Biochemist: What is the target, and where on it does the binder sit?

Structural biologist: It is the acyl-coenzyme A thioesterase THEM4 from an Anaerolineae bacterium, or possibly one domain of it. The site spans several strands and neighboring loops, mixing nonpolar and charged side chains. Every structure and outcome here is a computed prediction about the interface, and none is measured.

Biochemist: Here is the target sequence: MPDDPNQGCFACGSANPIGLRLCFAYGDGSAEACFIPETVHQGYPGLLHGGLVATLLDEAMAHAVVHSFGPAVTGELHVRLRGRGVLLGQPVVVRGRIVEHRGRYIRAKAELVGSDGALLACGEGKFMRVELGAEKPEAQNEGPAFSGAAAGRSG

And the starting design, a helical minibinder of 64 residues: SNDDDDDDAIDADMAMFFLLLAQILPREEVARNFRGMLREARERGDEREVRMVERHYRAFLAQQ

Here is the predicted structure of the unmutated complex.
């Protein structure tokens, strides 16, 4: 796990000194993480930067996809922000889920939800499962980074 | 989902995905992904996907 190539990832990497350090829990075709925005994540004063909202949504979808299908690349990301913005200091939950797949093509959705249950943002993404590397790894080198750092998973 | 409408969107997305792969993988690994996708589509009997992948693979091969 210390050699996980995703340790430097801005969103979920444990070794990125300026990263969000998201830790995901997984369900059937889904992933979720909790996040507390801080001043360093600010866009407009008091509000989480909209680009970081997009990052949260993308990462949740990517984690759902990679956990279920192995390595994949994002082709499209669509984000809708809902209303007043996301306040610093208030916990939020980001949830991603697979909504359909055909062959290697995967579509996913994500939601960012406040502690009061309000929908703060939502997203959609298009992903394609890919084979990476010259060896014959299973497609899971980037498996659940949070859960024991994928000790013993095929990647 | 509805095959006809989704096929057009998937065809366009497939071209974009393989262009992305060509930027980050060696040419032989991109070719391996085309072949793997063809094998998988044939095993499912998905003739629409086979035709789409073959078209993109042929275009990819013609660039070299």
């Amino acid at each position: 796990m210390p050699d996980d190539p995703n340790q430097g990832c801005f969103a979920c990497g444990s070794a990125n000194p300026i990263g969000l350090r998201l830790c995901f829990a997984y369900g059937d075709g889904s992933a979720e993480a909790c996040f507390i925005p801080e001043t360093v994540h600010q866009g407009y004063p008091g509000l989480l930067h909209g680009g970081l909202v997009a990052t949260l949504l993308d990462e949740a979808m990517a984690h759902a996809v990679v956990h279920s299908f192995g390595p994949a690349v994002t082709g499209e990301l669509h984000v809708r922000l809902r209303g007043r913005g996301v306040l610093l200091g208030q916990p939020v939950v980001v949830r991603g889920r697979i909504v359909e797949h055909r062959g290697r093509y995967i579509r996913a959705k994500a939601e960012l939800v406040g502690s009061d249950g309000a929908l703060l943002a939502c997203g959609e993404g298009k992903f394609m499962r890919v084979e990476l590397g010259a060896e014959k790894p299973e497609a899971q080198n980037e498996g659940p980074a949070f859960s024991g750092a994928a000790a013993g998973r095929s990647g | 989902s509805n095959d006809d409408d989704d096929d057009d969107a998937i065809d366009a997305d497939m071209a974009m995905f393989f262009l992305l792969l060509a930027q980050i993988l060696p040419r032989e690994e991109v070719a391996r992904n085309f072949r793997g996708m063809l094998r998988e589509a044939r095993e499912r009997g998905d003739e629409r996907e086979v035709r789409m992948v073959e078209r993109h693979y042929r275009a990819f091969l013609a660039q070299q």

Structural biologist: Every target residue we discuss is numbered above 70, so lower numbers belong to the binder. Each candidate is built on the best design so far and compared with it.

Biochemist: The first candidate has L25A and E49D. How does it fare?

Structural biologist: Predicted binding is weaker. Leu25, in a binder loop, rests against the target's Leu132, and the shorter alanine loses that contact. Position 49, in the third helix, trades a light touch on Gly103 and Arg104 for one on Arg102. The lost nonpolar contact may be the cost, but the substitutions aren't separated.

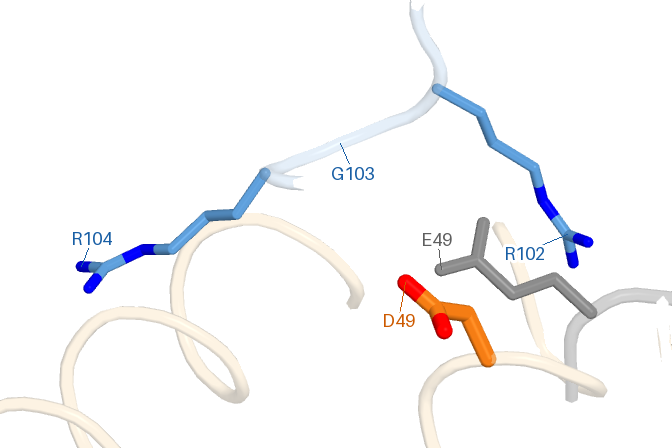
Close-up of E49D near the target's Arg102, Gly103 and Arg104, with the old side chain gray, the new one orange and target residues blue. These views use one predicted model apiece and draw its polar contacts as dashes; some don't hold up in repeat predictions, and the text doesn't count them.

Biochemist: What about E40Y with R44F, both in the second helix?

Structural biologist: The calculation strongly disfavors them, and the binder can't be placed reliably. Glu40 forms salt bridges with the target's Arg104 and Arg129, while Arg44 only grazes Gly103. An uncharged tyrosine can't replace those bridges, which plausibly matters more. We keep the starting design.

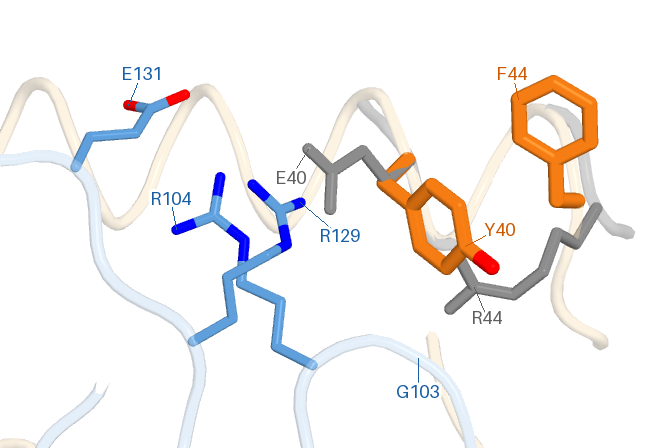
Close-up of E40Y and R44F with the target's Gly103, Arg104, Arg129 and Glu131.

Biochemist: And I10W with M37L?

Structural biologist: Predicted binding is essentially unchanged, so neither is kept. Tryptophan at 10, in the first helix, lies against the target's Tyr105 as isoleucine does. Leucine at 37, in the second, takes over methionine's contact with Arg104. The partners stay the same, and the larger ring brings no evident benefit.

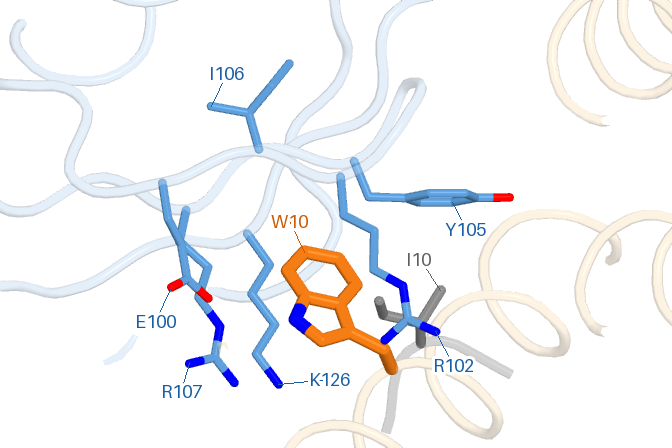
Close-up of I10W among target residues including Glu100, Arg102, Tyr105 and Lys126.

Biochemist: Next come D8A and M14L, in the first helix.

Structural biologist: The calculation has no real preference, and the starting design stays. Position 8 makes no lasting contact as aspartate or alanine. Met14 has none here either, and leucine only brushes the target's Met128, so little changes at the interface.

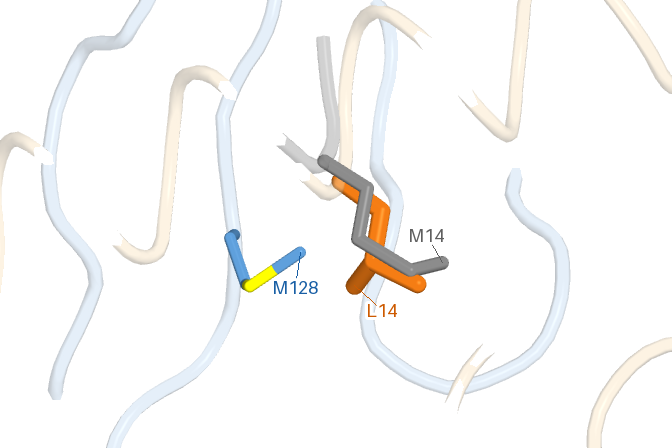
Close-up of M14L with the target's Met128.

Biochemist: What happens with S1Y and E40Q?

Structural biologist: That candidate badly underperforms in silico, and its position on the target is uncertain. Ser1, at the binder's tip, has no regular partner to lose. Glutamine keeps roughly the shape of Glu40 but lacks the charge that pairs with Arg104 and Arg129. With the tyrosine result, that suggests the charge matters, though both candidates carry a second change.

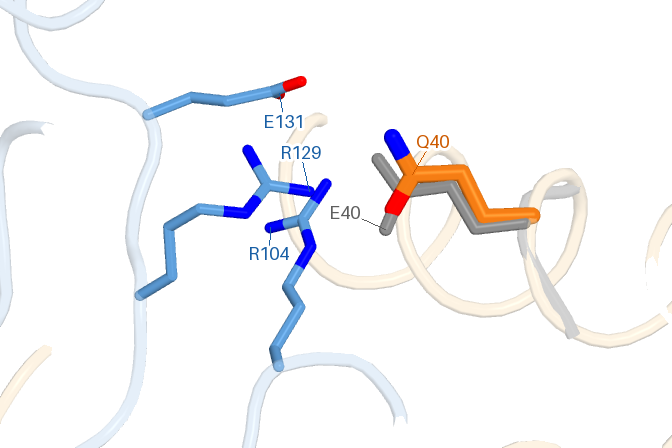
Close-up of E40Q with the target's Arg104, Arg129 and Glu131.

Biochemist: How about D13Q and F17G, a turn apart in the first helix?

Structural biologist: They are predicted to destabilize the complex. Asp13 makes a hydrogen bond to Tyr105 and a salt bridge to Lys126; glutamine touches both but forms neither bond. Phe17 covers Val73, Gly75, Tyr105, Lys126, Phe127 and Met128, whereas glycine hardly reaches Val73 and Met128. The binder also shifts. Glycine leaves this patch largely bare and tends to loosen helices, so either substitution could be responsible.

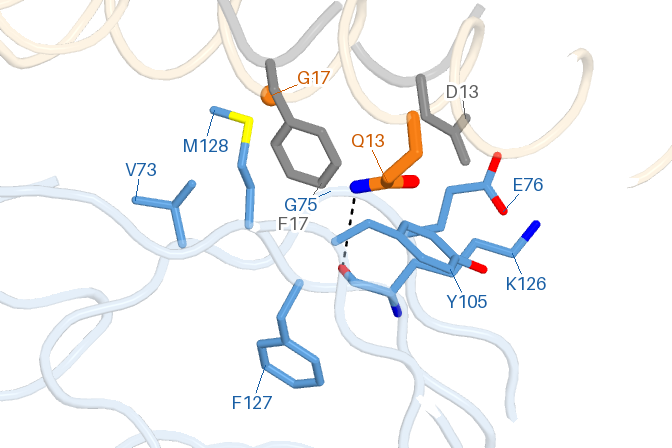
Close-up of D13Q and F17G with target residues including Val73, Tyr105, Lys126 and Met128.

Biochemist: And D13S together with D46Q?

Structural biologist: This pair is disfavored by the calculation. Serine at 13 only skims Glu76, Tyr105 and Lys126. Asp46, in a binder loop, has a salt bridge to the target's Arg102, and glutamine there makes no persistent contact. Losing two charge pairs probably outweighs any relief from removing an acid near Glu76.

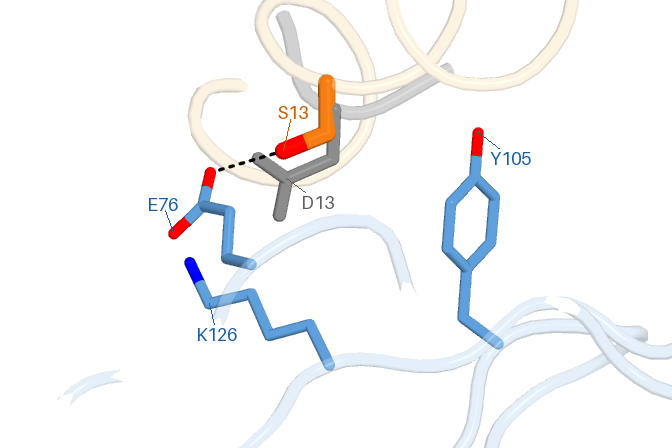
Close-up of D13S with the target's Glu76, Tyr105 and Lys126.

Biochemist: What do L21M and D46S do?

Structural biologist: They weaken predicted binding. Leu21, in the first helix, sits against Val73 and Val130; methionine keeps Val130 but exchanges Val73 for Met128. Serine at 46 gives up the Arg102 bridge. Elsewhere, Met16 gains contact with Glu76 and Leu20 with Gly75, while Leu25 leaves Leu132. The missing bridge is shared with the previous candidate, making it a reasonable suspect.

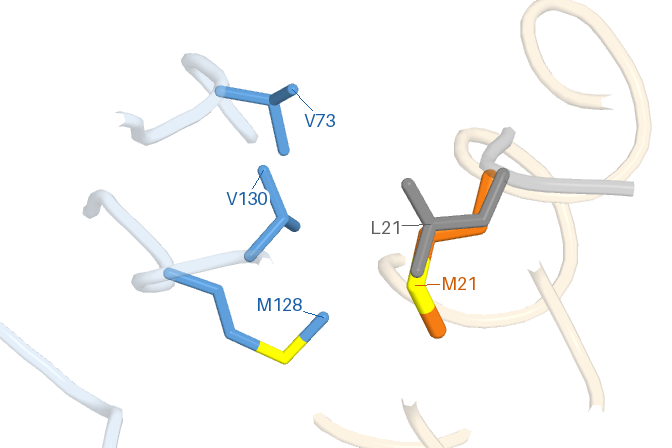
Close-up of L21M with the target's Val73, Met128 and Val130.

Biochemist: Now N33E with R48E?

Structural biologist: The candidate underperforms in silico, with no dependable placement. Asn33, in the second helix, hydrogen-bonds to Arg104 and to the backbone of Glu131. Glutamate can't donate a hydrogen bond and would bring negative charge close to Glu131, which may be the trouble. Arg48, in the third helix, has only slight contact with Arg102 to lose.

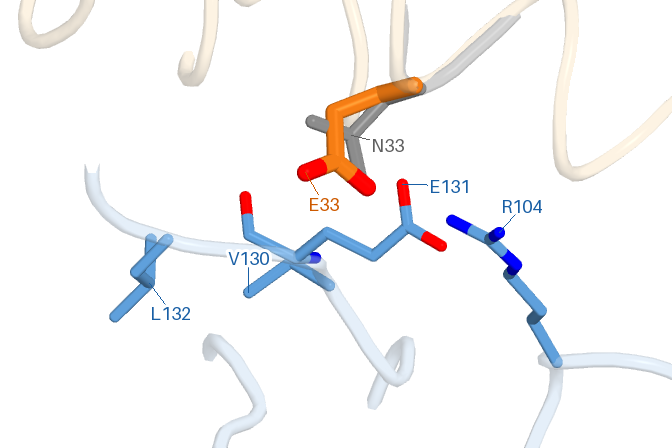
Close-up of N33E with the target's Arg104, Val130, Glu131 and Leu132.

Biochemist: What about D7W and F17I, in the first helix?

Structural biologist: They come out about level in silico and aren't carried forward. Tryptophan replaces Asp7's salt bridge to Arg102 with packing against that arginine. Isoleucine at 17 retains Val73, Gly75 and Met128 from phenylalanine's wider footprint. Asp13 loses its Lys126 bridge and meets Glu76, and Met16 leaves Gly75. So neither the ring at 17 nor those bridges seem indispensable, although gains and losses could be cancelling.

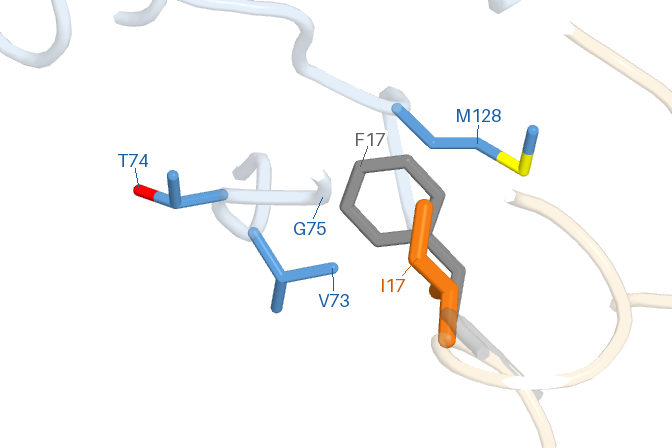
Close-up of F17I with the target's Val73, Thr74, Gly75 and Met128.

Biochemist: And I10E combined with E49D?

Structural biologist: Predicted stability hardly moves, so we stay with the starting design. Position 10 exchanges packing against Tyr105 for a salt bridge to Arg102, perhaps an even trade. Asp49 lightly touches Arg102, and Glu29 gains a hydrogen bond to the Gly133 backbone. E49D being tolerated here points toward L25A as the first candidate's problem, without proving it.

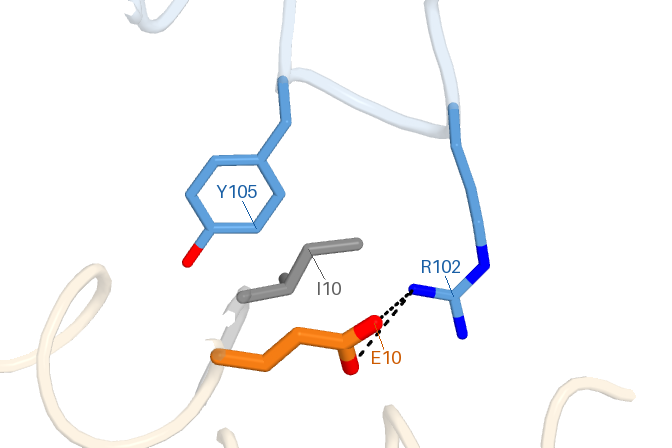
Close-up of I10E with the target's Arg102 and Tyr105.

Biochemist: How do D13F and R44Y fare?

Structural biologist: They are predicted to destabilize the complex severely, and no trustworthy binding arrangement emerges. Phenylalanine can reproduce neither Asp13's hydrogen bond to Tyr105 nor its charge pairing with Lys126, and it may crowd that spot. Arg44 has little contact to lose, but both candidates with a ring there fare very poorly, so it may contribute.

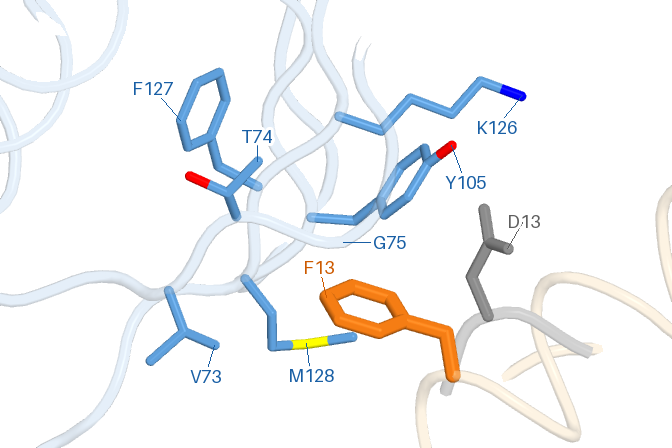
Close-up of D13F with target residues including Gly75, Tyr105, Lys126 and Phe127.

Biochemist: Suppose D13Q comes with E29R.

Structural biologist: Predicted binding is weaker, and the binder's placement is unreliable. Glutamine removes the charge facing Lys126. Glu29, in the second helix, only grazes Gly133 and Ala134, so its contacts say little about the charge reversal. Every candidate replacing Asp13 does worse, which suggests aspartate suits that spot, though it is never changed alone.

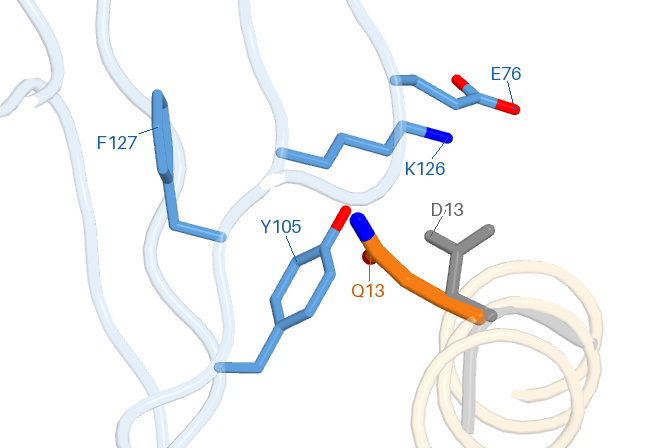
Close-up of D13Q with the target's Glu76, Tyr105, Lys126 and Phe127.

Biochemist: And L25V with E49Q?

Structural biologist: The calculation disfavors that candidate by a wide margin and leaves its pose unresolved. Valine might fall short of Leu132, as alanine does. Glutamine at 49 removes a negative charge near Arg104, where there is only slight contact. Those modest contacts don't explain so large a drop.

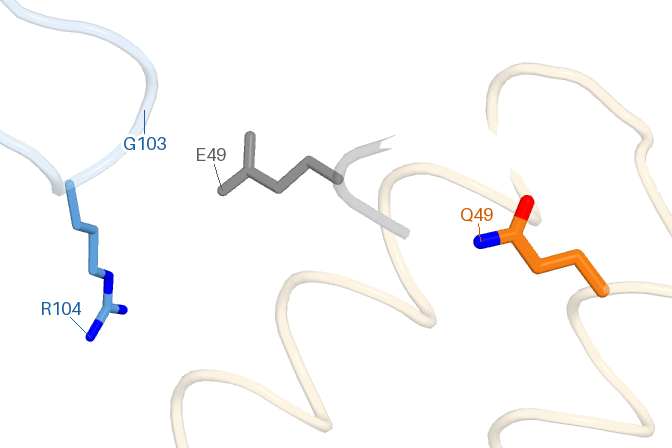
Close-up of E49Q with the target's Gly103 and Arg104.

Biochemist: What about F17L with V30T?

Structural biologist: This candidate outperforms the starting design in silico and becomes the best design so far. Leu17 nestles against Tyr105, Phe127 and Met128, a smaller footprint than phenylalanine's. Position 30, in the second helix, stays off the target. Asp11 gains a salt bridge to Arg102 and Ile24 meets Val73. Meanwhile Met16 leaves Gly75, Leu25 leaves Leu132, and Arg48 approaches the like-charged Arg102. Leucine may let the first helix settle better, though Thr30 could contribute indirectly. Evidently Leu25's contact isn't essential.

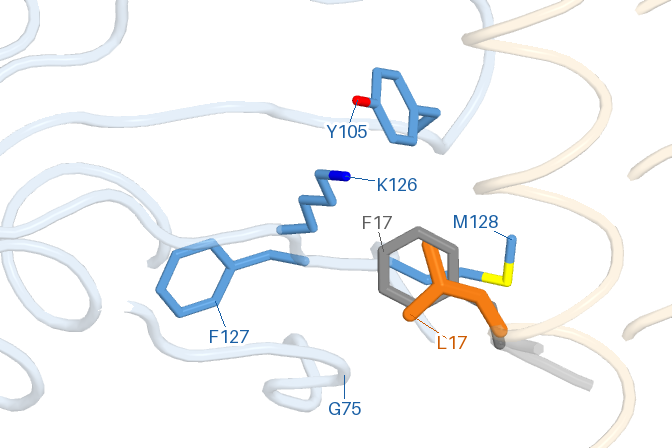
Close-up of F17L with the target's Gly75, Tyr105, Lys126, Phe127 and Met128.

Biochemist: On that background, what do R32S and M52L do?

Structural biologist: They are predicted to stabilize the complex, and both are carried forward. Arg32, in the second helix, here only skims Glu131, Leu132 and Gly133, and serine just brushes Ala134. Position 52, in the third helix, has marginal contact with Arg102 either way. The contacts don't account for the gain.

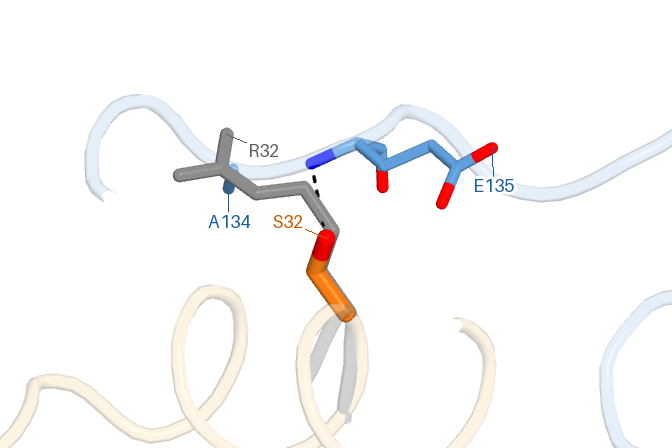
Close-up of R32S with the target's Ala134 and Glu135.

Biochemist: Then F18W and I24E, in the first helix?

Structural biologist: Predicted binding is much weaker than for the best design so far, so both are dropped. Tryptophan keeps Phe18's contact with Met128, but glutamate at 24 loses isoleucine's hold on Val73. Leu17 gains Gly75, while Met14's packing against Met128 and Glu49's bridge to Arg102, both present by now, disappear. A charge is a poor partner for valine, and the bulkier ring may also disturb its neighbors.

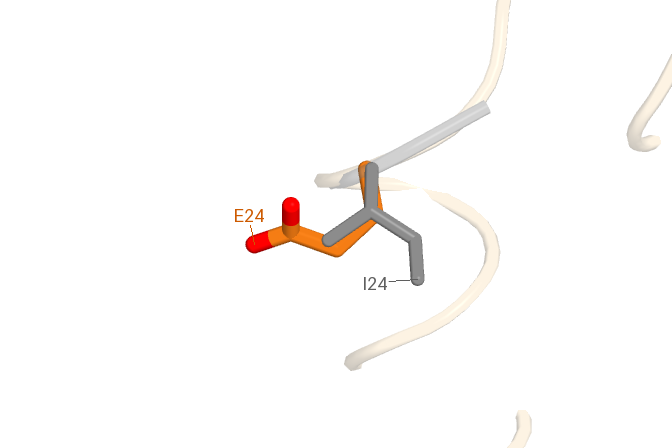
Close-up of the binder substitution I24E.

Biochemist: And D6R with E29L?

Structural biologist: The calculation favors them, and both are kept. Asp6, in the first helix, has no stable partner, whereas arginine reaches the target's Glu100, packing against it and forming a salt bridge despite nearby Arg107. Leu29 exchanges glutamate's hydrogen bond to the Gly133 backbone for nonpolar contact with Leu132. Both pairings make chemical sense, and neither can take sole credit.

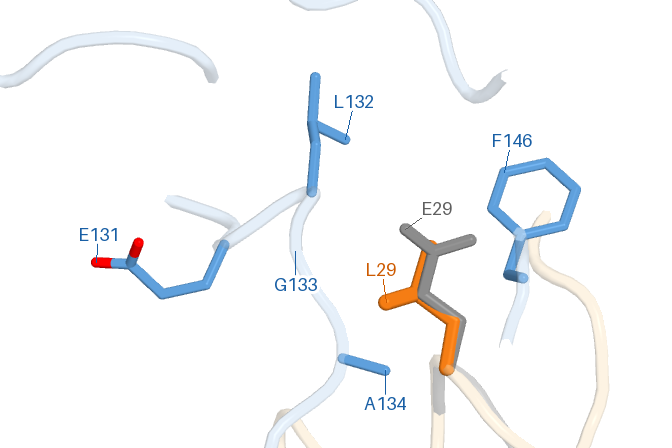
Close-up of E29L with the target's Glu131, Leu132, Gly133, Ala134 and Phe146.

Biochemist: Which design is best overall?

Structural biologist: That one, carrying D6R, F17L, E29L, V30T, R32S and M52L. Its predicted binding is far stronger than the starting design's, and its interface is modelled with confidence.

Its sequence is: SNDDDRDDAIDADMAMLFLLLAQILPRELTASNFRGMLREARERGDEREVRLVERHYRAFLAQQ

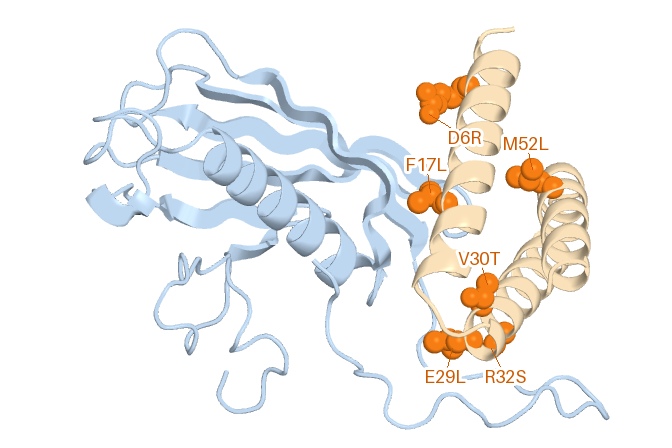
The whole final complex, with the target pale blue, the binder pale orange and side chains that differ from the start as orange spheres.

Biochemist: So what does this target want from a binder?

Structural biologist: The predictions favor a nonpolar face on the first helix. Ile10, Met14, Leu17, Phe18, Leu21 and Ile24 together cover the target's Tyr105, Phe127, Met128, Val73 and Val130. Medium-sized leucine suits position 17, and another at 29 meets Leu132.

Around that face, they favor matched polar groups. Glu40 pairs with Arg104 and Arg129, Asp13 with Tyr105 and Lys126, and Arg6 with Glu100. Asp7, Asp11 and Glu49 supply acids for Arg102. Asn33 hydrogen-bonds to Arg104 and the Glu131 backbone, and Ser32 to the Glu135 backbone, while Arg35 and Arg39 pair with Glu142 and Glu135.

They argue against removing the acids at 13, 40 or 46, shortening Leu25, or placing glycine at 17, a ring at 44, or glutamate at 24 or 33. Since the substitutions all come in pairs, each of these preferences remains an inference.